Engineer: The target is a MerR family transcriptional regulator from Gammaproteobacteria.

Target sequence: MNAETQTTHTISDLARDFDITTRTIRFYEEAGLLEPRREGQQRIYTDADRVKLKLILRGKRLGFSLAESRDIIEMYDPSSGNERQLNALLSKIRERREQLNDQMRELQLMQVELDEAEQRCLDAMNH

Starting minibinder: SRAEAMRAIIFRLLRLIAAAGEPEPAEWGYRFFSSPDTDGLSDEEVLDMVQFAVVDRSVFLRFEREFRREMRRLA

Predicted structure:
Amino acid sequence: MNAETQTTHTISDLARDFDITTRTIRFYEEAGLLEPRREGQQRIYTDADRVKLKLILRGKRLGFSLAESRDIIEMYDPSSGNERQLNALLSKIRERREQLNDQMRELQLMQVELDEAEQRCLDAMNH
Amino acid sequence: SRAEAMRAIIFRLLRLIAAAGEPEPAEWGYRFFSSPDTDGLSDEEVLDMVQFAVVDRSVFLRFEREFRREMRRLA
């Protein structure tokens, strides 16, 4: 089997790269999302751990909870019934998209209301 | 201290999350916020971490409202 050369990262490297605090990364470790190797007092993260952190942060931005992000990270198993877990992920993505669309419509309605209020003020000033 | 008072507030309010049917996020909160590494967290860092842990947005908004109220009273 071909051995991959992996770059190792410290917690400070990851915090800097993703513009987050080391306490945030430790929170993800406490929650079981990241399992870095220990060398003495240092936590050593692989490139695979870096990918996990990227997925956590992307899921968080999309509105996924920590538990949902954990489920997504644990879904990867090309040899088993990933279809149920992938369908659950698709359902959550669609739910989040629908929420975003609703928010967009509400903001658009607020814009219309502001335009109407402005026009009423302008009309009053002409009389 | 402020850190001890904040931690006490957090622990009380994690019960709201557990009572609302999210005991797993509450348990993670208890474990994380018990760590001495969490001394010095800002209000916003706490809220960001809880927001991520909680599944139900309405449960988080209730936590946020109560947390801000308690922290204002503390200040």

Analyst: All structures and outcomes here are computed predictions, and none is confirmed by experiment.

Engineer: The first trial swaps methionine 49 to isoleucine, in the binder's third helix. What happens?

Analyst: It scores far below the start, which remains the working design. Methionine lies against target Arg23 and Phe27, whereas the variant has no reliable placement. A stiffer, beta-branched side chain may fit poorly there.

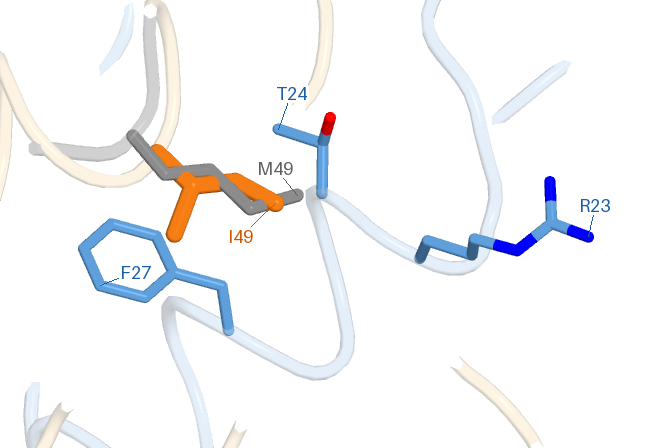
Methionine 49 to isoleucine near target Arg23, Thr24 and Phe27, with the old side chain gray, the new orange and target residues blue. Here and below, any dashes link polar atoms that lie close in one sampled model; the discussion ignores those that don't recur across predictions.

Engineer: What about glutamate 24 to lysine, in helix 2?

Analyst: That is predicted to destabilize the complex. Glutamate forms a salt bridge with target Arg70. With lysine the docking becomes uncertain, plausibly because the positive charges repel.

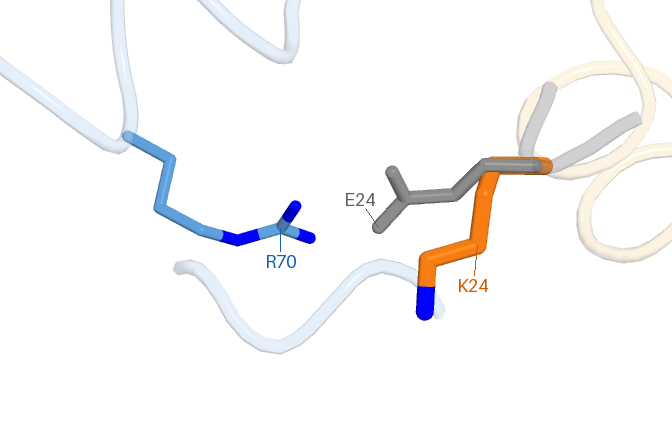
Glutamate 24 to lysine beside target Arg70.

Engineer: And aspartate 37 to glutamate, in the loop after helix 2?

Analyst: It scores about level, so aspartate stays. Both acids rest against target Arg26 and pair with its charge, suggesting that the loop accommodates the extra length.

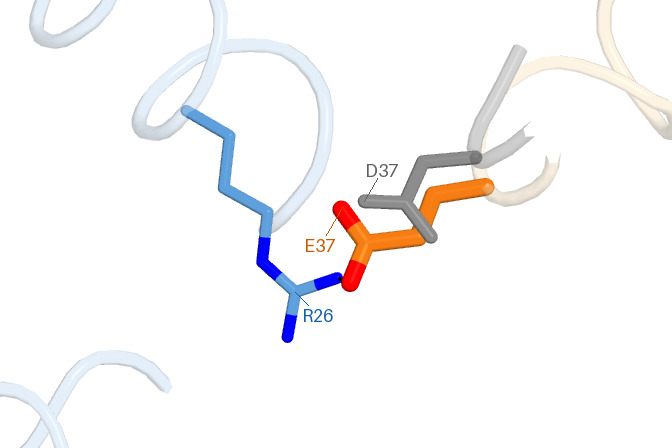
Aspartate 37 to glutamate beside target Arg26.

Engineer: In the same loop, how does leucine 41 to tyrosine fare?

Analyst: It scores below the working design. Leucine sits against target Arg23, and the variant cannot be placed confidently. The ring may be too bulky.

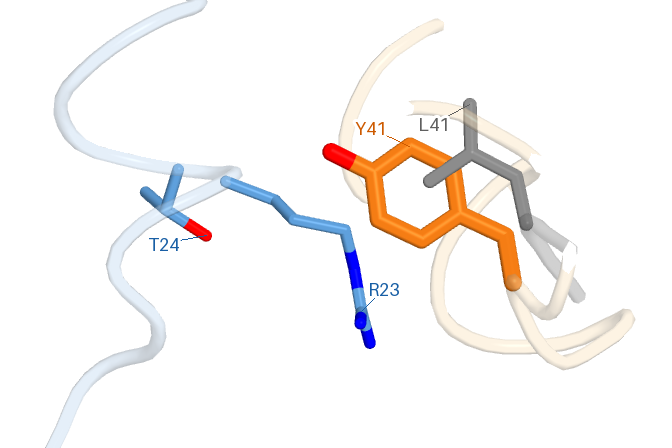
Leucine 41 to tyrosine near target Arg23 and Thr24.

Engineer: What does phenylalanine 52 to leucine do in helix 3?

Analyst: The swap is predicted to destabilize the complex. Phenylalanine nestles among target Tyr28, Ile56, Lys60, Ser65 and Leu66, and its backbone hydrogen-bonds to that of Leu66. Leucine leaves the binding mode unresolved, perhaps because it underfills this largely hydrophobic pocket.

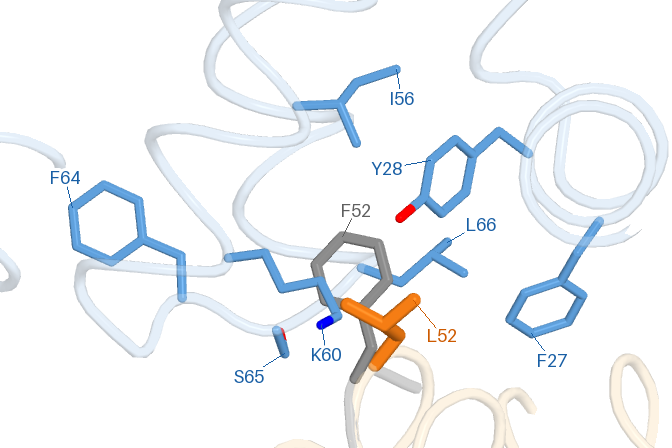
Phenylalanine 52 to leucine, overlaid on the earlier pose, among target Tyr28, Ile56, Lys60 and Leu66.

Engineer: Back in the loop, threonine 38 to serine?

Analyst: This scores above the start and becomes the working design. Threonine has no consistent target contact, and serine only grazes target Arg23. Elsewhere, binder Asp39 gains a backbone hydrogen bond to Arg23, while binder Trp28 loses contact with target Arg70. The benefit may be indirect, through how the loop settles.

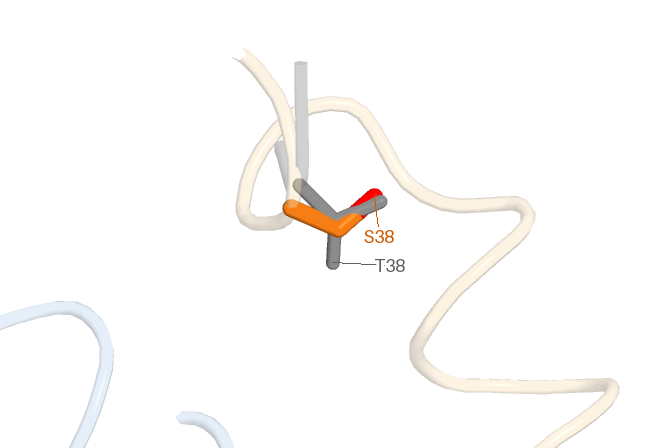
Threonine 38 to serine, with no target residue close enough to draw.

Engineer: What about arginine 31 to tyrosine, in helix 2, together with leucine 41 to tyrosine?

Analyst: The pair is predicted to destabilize the complex greatly. Arg31 lies against target Glu30, forming a salt bridge and a hydrogen bond to its backbone, while Leu41 meets target Arg23. No dependable pose emerges for the variant. Losing the charge pair probably hurts, but Tyr41 is already unfavorable alone.

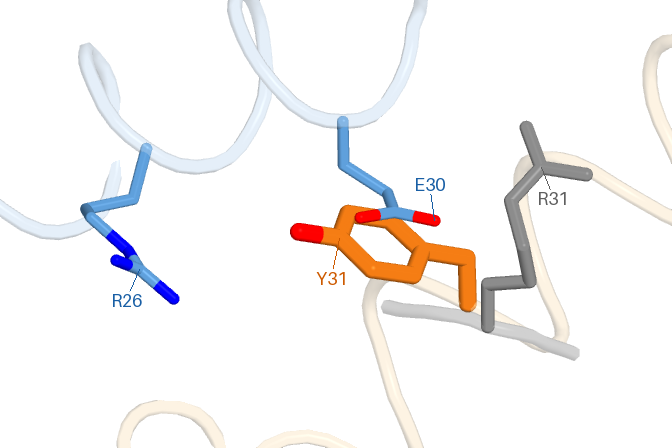
Arginine 31 to tyrosine, overlaid on the earlier pose, near target Arg26 and Glu30.

Engineer: Next door, phenylalanine 32 to asparagine?

Analyst: That falls far below the working design. The ring rests on target Phe27 and Glu30, and with asparagine the placement is uncertain. A small polar amide likely cannot replace that aromatic surface.

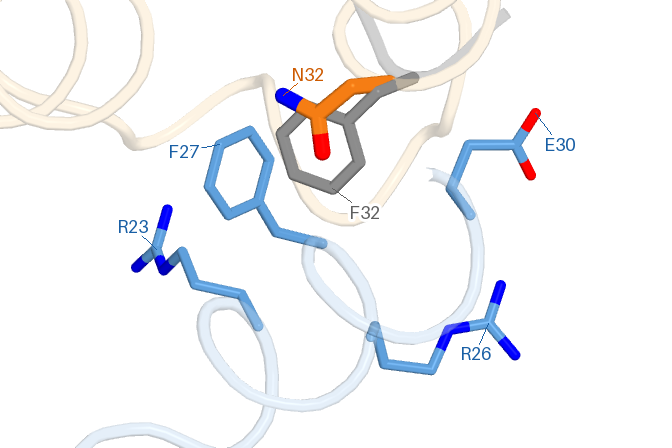
Phenylalanine 32 to asparagine, overlaid on the earlier pose, near target Arg26, Phe27 and Glu30.

Engineer: Also in helix 2, tryptophan 28 to arginine?

Analyst: It is predicted to destabilize the complex. Tryptophan covers target Phe27, Glu30, Ala31 and Leu66. Arginine keeps only Ala31, adding a hydrogen bond to its backbone, and brings positive charge near target Arg70. Lost packing and repulsion probably outweigh the new bond.

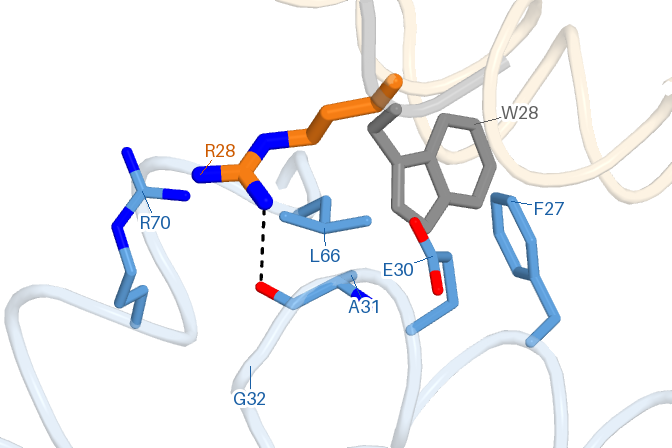
Tryptophan 28 to arginine near target Phe27, Ala31, Leu66 and Arg70.

Engineer: How does leucine 41 to alanine do in the loop?

Analyst: It is predicted to stabilize the complex and joins Ser38 in the working design. Alanine only brushes target Arg23, where leucine leans on it. However, binder Phe32 gains contact with target Arg23 and Arg26, and binder Asp37 gains a salt bridge with target Arg43. Less bulk may let these neighbors settle closer.

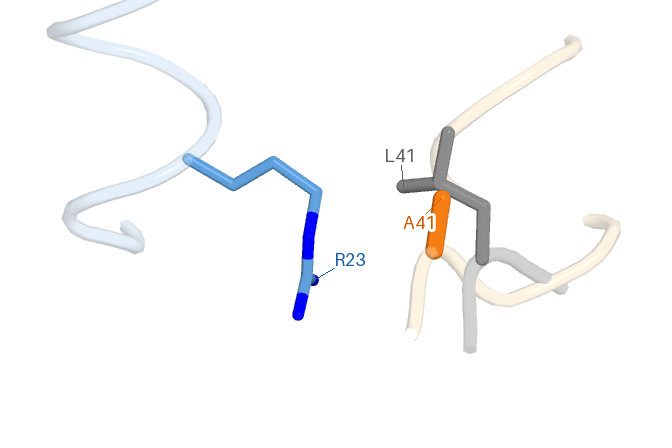
Leucine 41 to alanine beside target Arg23.

Engineer: And alanine 41 to serine, combined with phenylalanine 52 to isoleucine?

Analyst: Together they score far below the working design, with no trustworthy pose. Ala41 hardly meets the target, whereas Phe52 fills the pocket around target Tyr28 and Ile56. Losing the ring is the likelier cause, though this trial cannot separate the swaps.

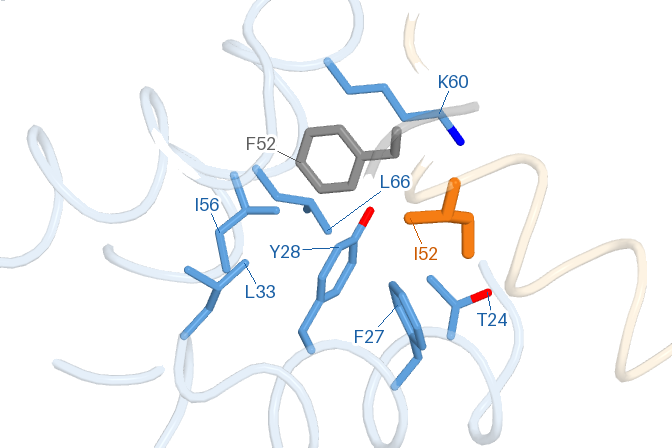
Phenylalanine 52 to isoleucine among target Tyr28, Ile56, Lys60 and Leu66.

Engineer: What of valine 54 to histidine, in the loop after helix 3?

Analyst: It is predicted to destabilize the complex severely. Either residue merely skims target Ser65, and binder Trp28 loses contact with target Ala31. These small changes do not explain so large a drop.

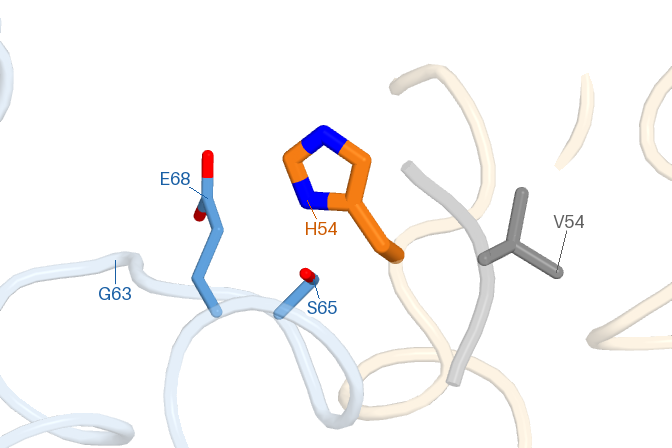
Valine 54 to histidine near target Gly63, Ser65 and Glu68.

Engineer: Returning to the earlier loop, alanine 41 to glutamine?

Analyst: The variant scores far below the working design. Glutamine makes fuller contact with target Arg23, but binder Gly40 loses its backbone hydrogen bond to that residue, and binder Asp37 loses its bridge to target Arg43. As with leucine and tyrosine, bulk here seems to hinder the loop.

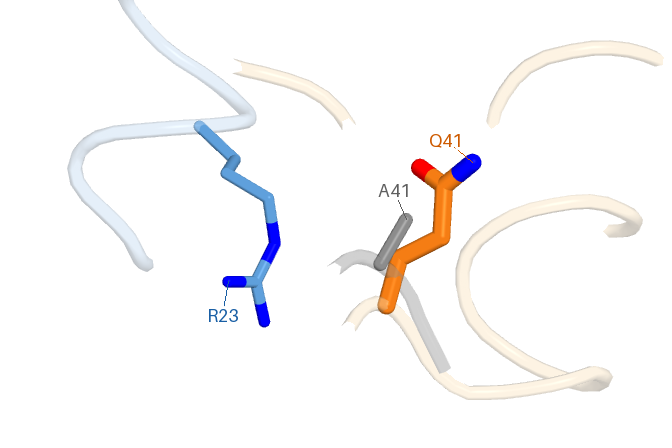
Alanine 41 to glutamine beside target Arg23.

Engineer: What happens with tryptophan 28 to leucine plus aspartate 37 to serine?

Analyst: The pair scores above the working design, and both swaps carry forward. Tryptophan contacts target Ala31, Leu66 and Arg70 at this stage, whereas leucine lies on Phe27, Glu30 and Ala31. Serine stays against target Arg26 but gives up the salt bridges to Arg26 and Arg43. Binder Phe52 also reaches target Leu33 and Ser69, while binder Glu24 loses its bridge to Arg70. Better packing may outweigh the lost charge pairs, but neither swap can be credited alone.

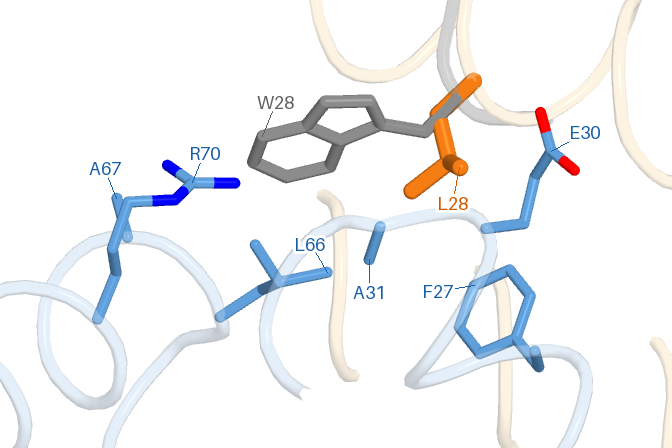
Tryptophan 28 to leucine near target Phe27, Glu30, Ala31, Leu66 and Arg70.

Engineer: In helix 3, alanine 53 to leucine?

Analyst: That is predicted to destabilize the complex greatly. Alanine lightly touches target Phe27 and Leu66, and the leucine variant finds no clear placement. There is probably little room for a larger side chain.

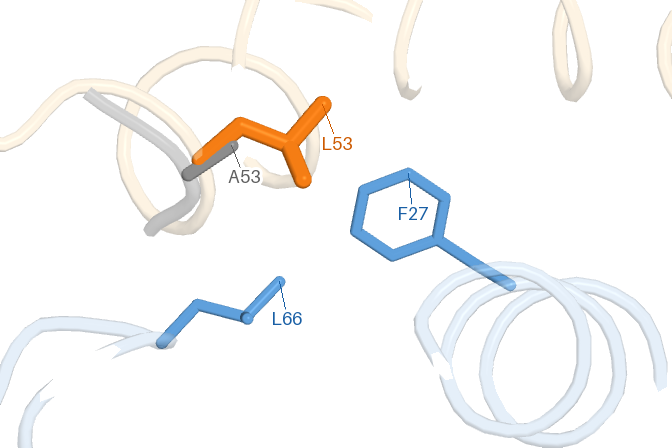
Alanine 53 to leucine, overlaid on the earlier pose, near target Phe27 and Leu66.

Engineer: How about phenylalanine 52 to histidine, with valine 55 to alanine in the following loop?

Analyst: This lands far below the working design, and its docking is uncertain. Val55 only grazes target Ser65, while Phe52 occupies the pocket. Histidine may be too small and polar for that site, though its effect is not isolated.

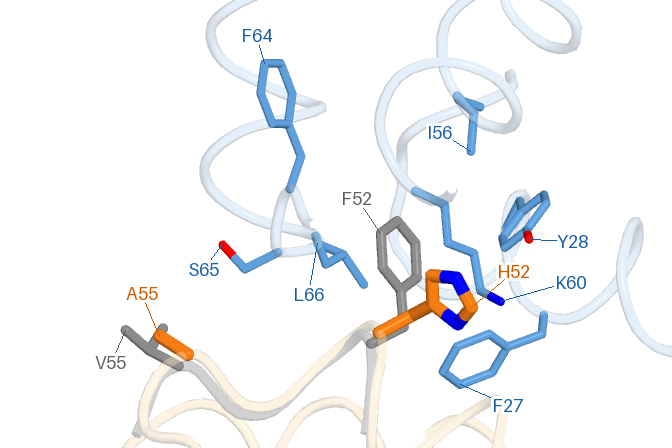
Phenylalanine 52 to histidine and valine 55 to alanine, overlaid on the earlier pose, near target Tyr28, Ile56, Ser65 and Leu66.

Engineer: And phenylalanine 32 to leucine, in helix 2?

Analyst: It is predicted to destabilize the complex sharply. Leucine still meets target Phe27 and Glu30 but misses Arg26, and binder Arg31 loses its packing and salt bridge with Glu30. Hydrophobicity alone seems insufficient without the ring's reach.

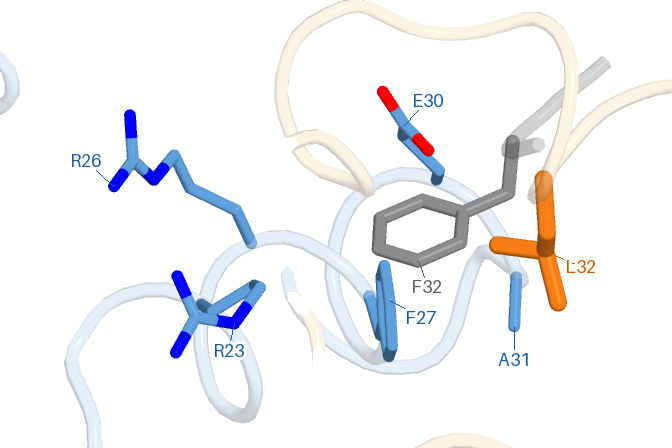
Phenylalanine 32 to leucine near target Arg26, Phe27 and Glu30.

Engineer: What about arginine 31 to tyrosine with methionine 49 to tyrosine?

Analyst: They score far below the working design. Arg31 pairs with target Glu30 and Met49 lies on target Arg23 and Phe27, but the variant has no reliable pose. Lost charge, crowding or both could be responsible.

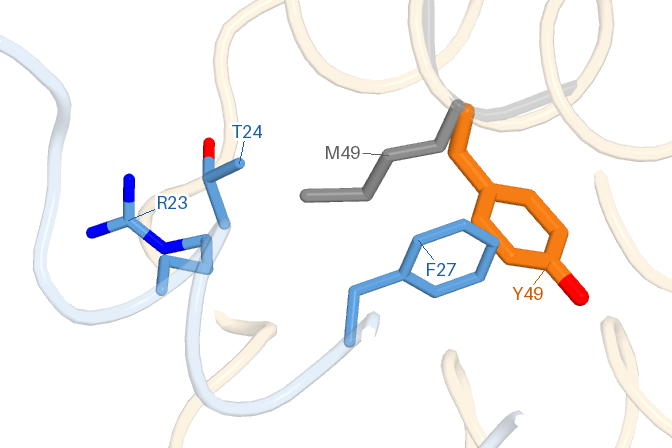
Methionine 49 to tyrosine, overlaid on the earlier pose, near target Arg23, Thr24 and Phe27.

Engineer: Which design is best overall?

Analyst: The one combining tryptophan 28 to leucine, aspartate 37 to serine, threonine 38 to serine and leucine 41 to alanine. It scores far above the start, and its interface is predicted with confidence.

Its sequence: SRAEAMRAIIFRLLRLIAAAGEPEPAELGYRFFSSPSSDGASDEEVLDMVQFAVVDRSVFLRFEREFRREMRRLA

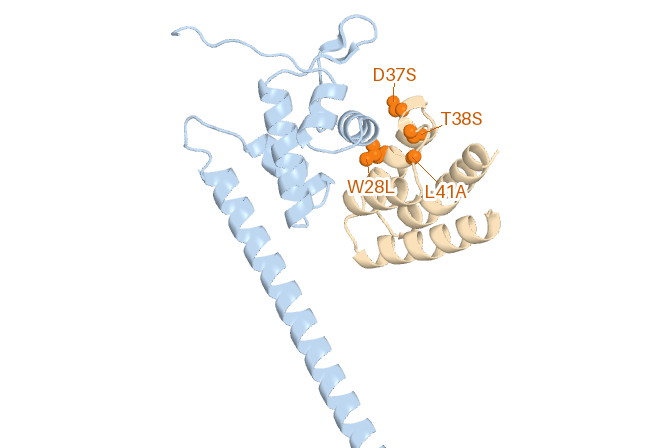
The final complex, with the target pale blue, the binder pale orange and side chains that differ from the start as orange spheres.

Engineer: What does this target want from a binder?

Analyst: The predictions favor a hydrophobic core: binder Phe32 and a flexible Met49 against target Phe27, Leu28 alongside, and Phe52 in the pocket lined by target Tyr28, Leu33, Ile56 and Leu66. Around it they favor complementary charges, with binder Arg31, Glu45 and Asp48 facing target Glu30, Arg23 and Lys60 respectively, although those two binder acids go untested.

In the binder's loop they favor small residues, Ser38 and Ala41, with Asp39 and Gly40 making backbone hydrogen bonds to target Arg23. An acid at 37 appears dispensable, at least alongside Leu28. They disfavor positive charge at binder positions 24 and 28, bulk at 41 and 53, isoleucine at 49, histidine at 54, and giving up the phenylalanine at 32 or 52.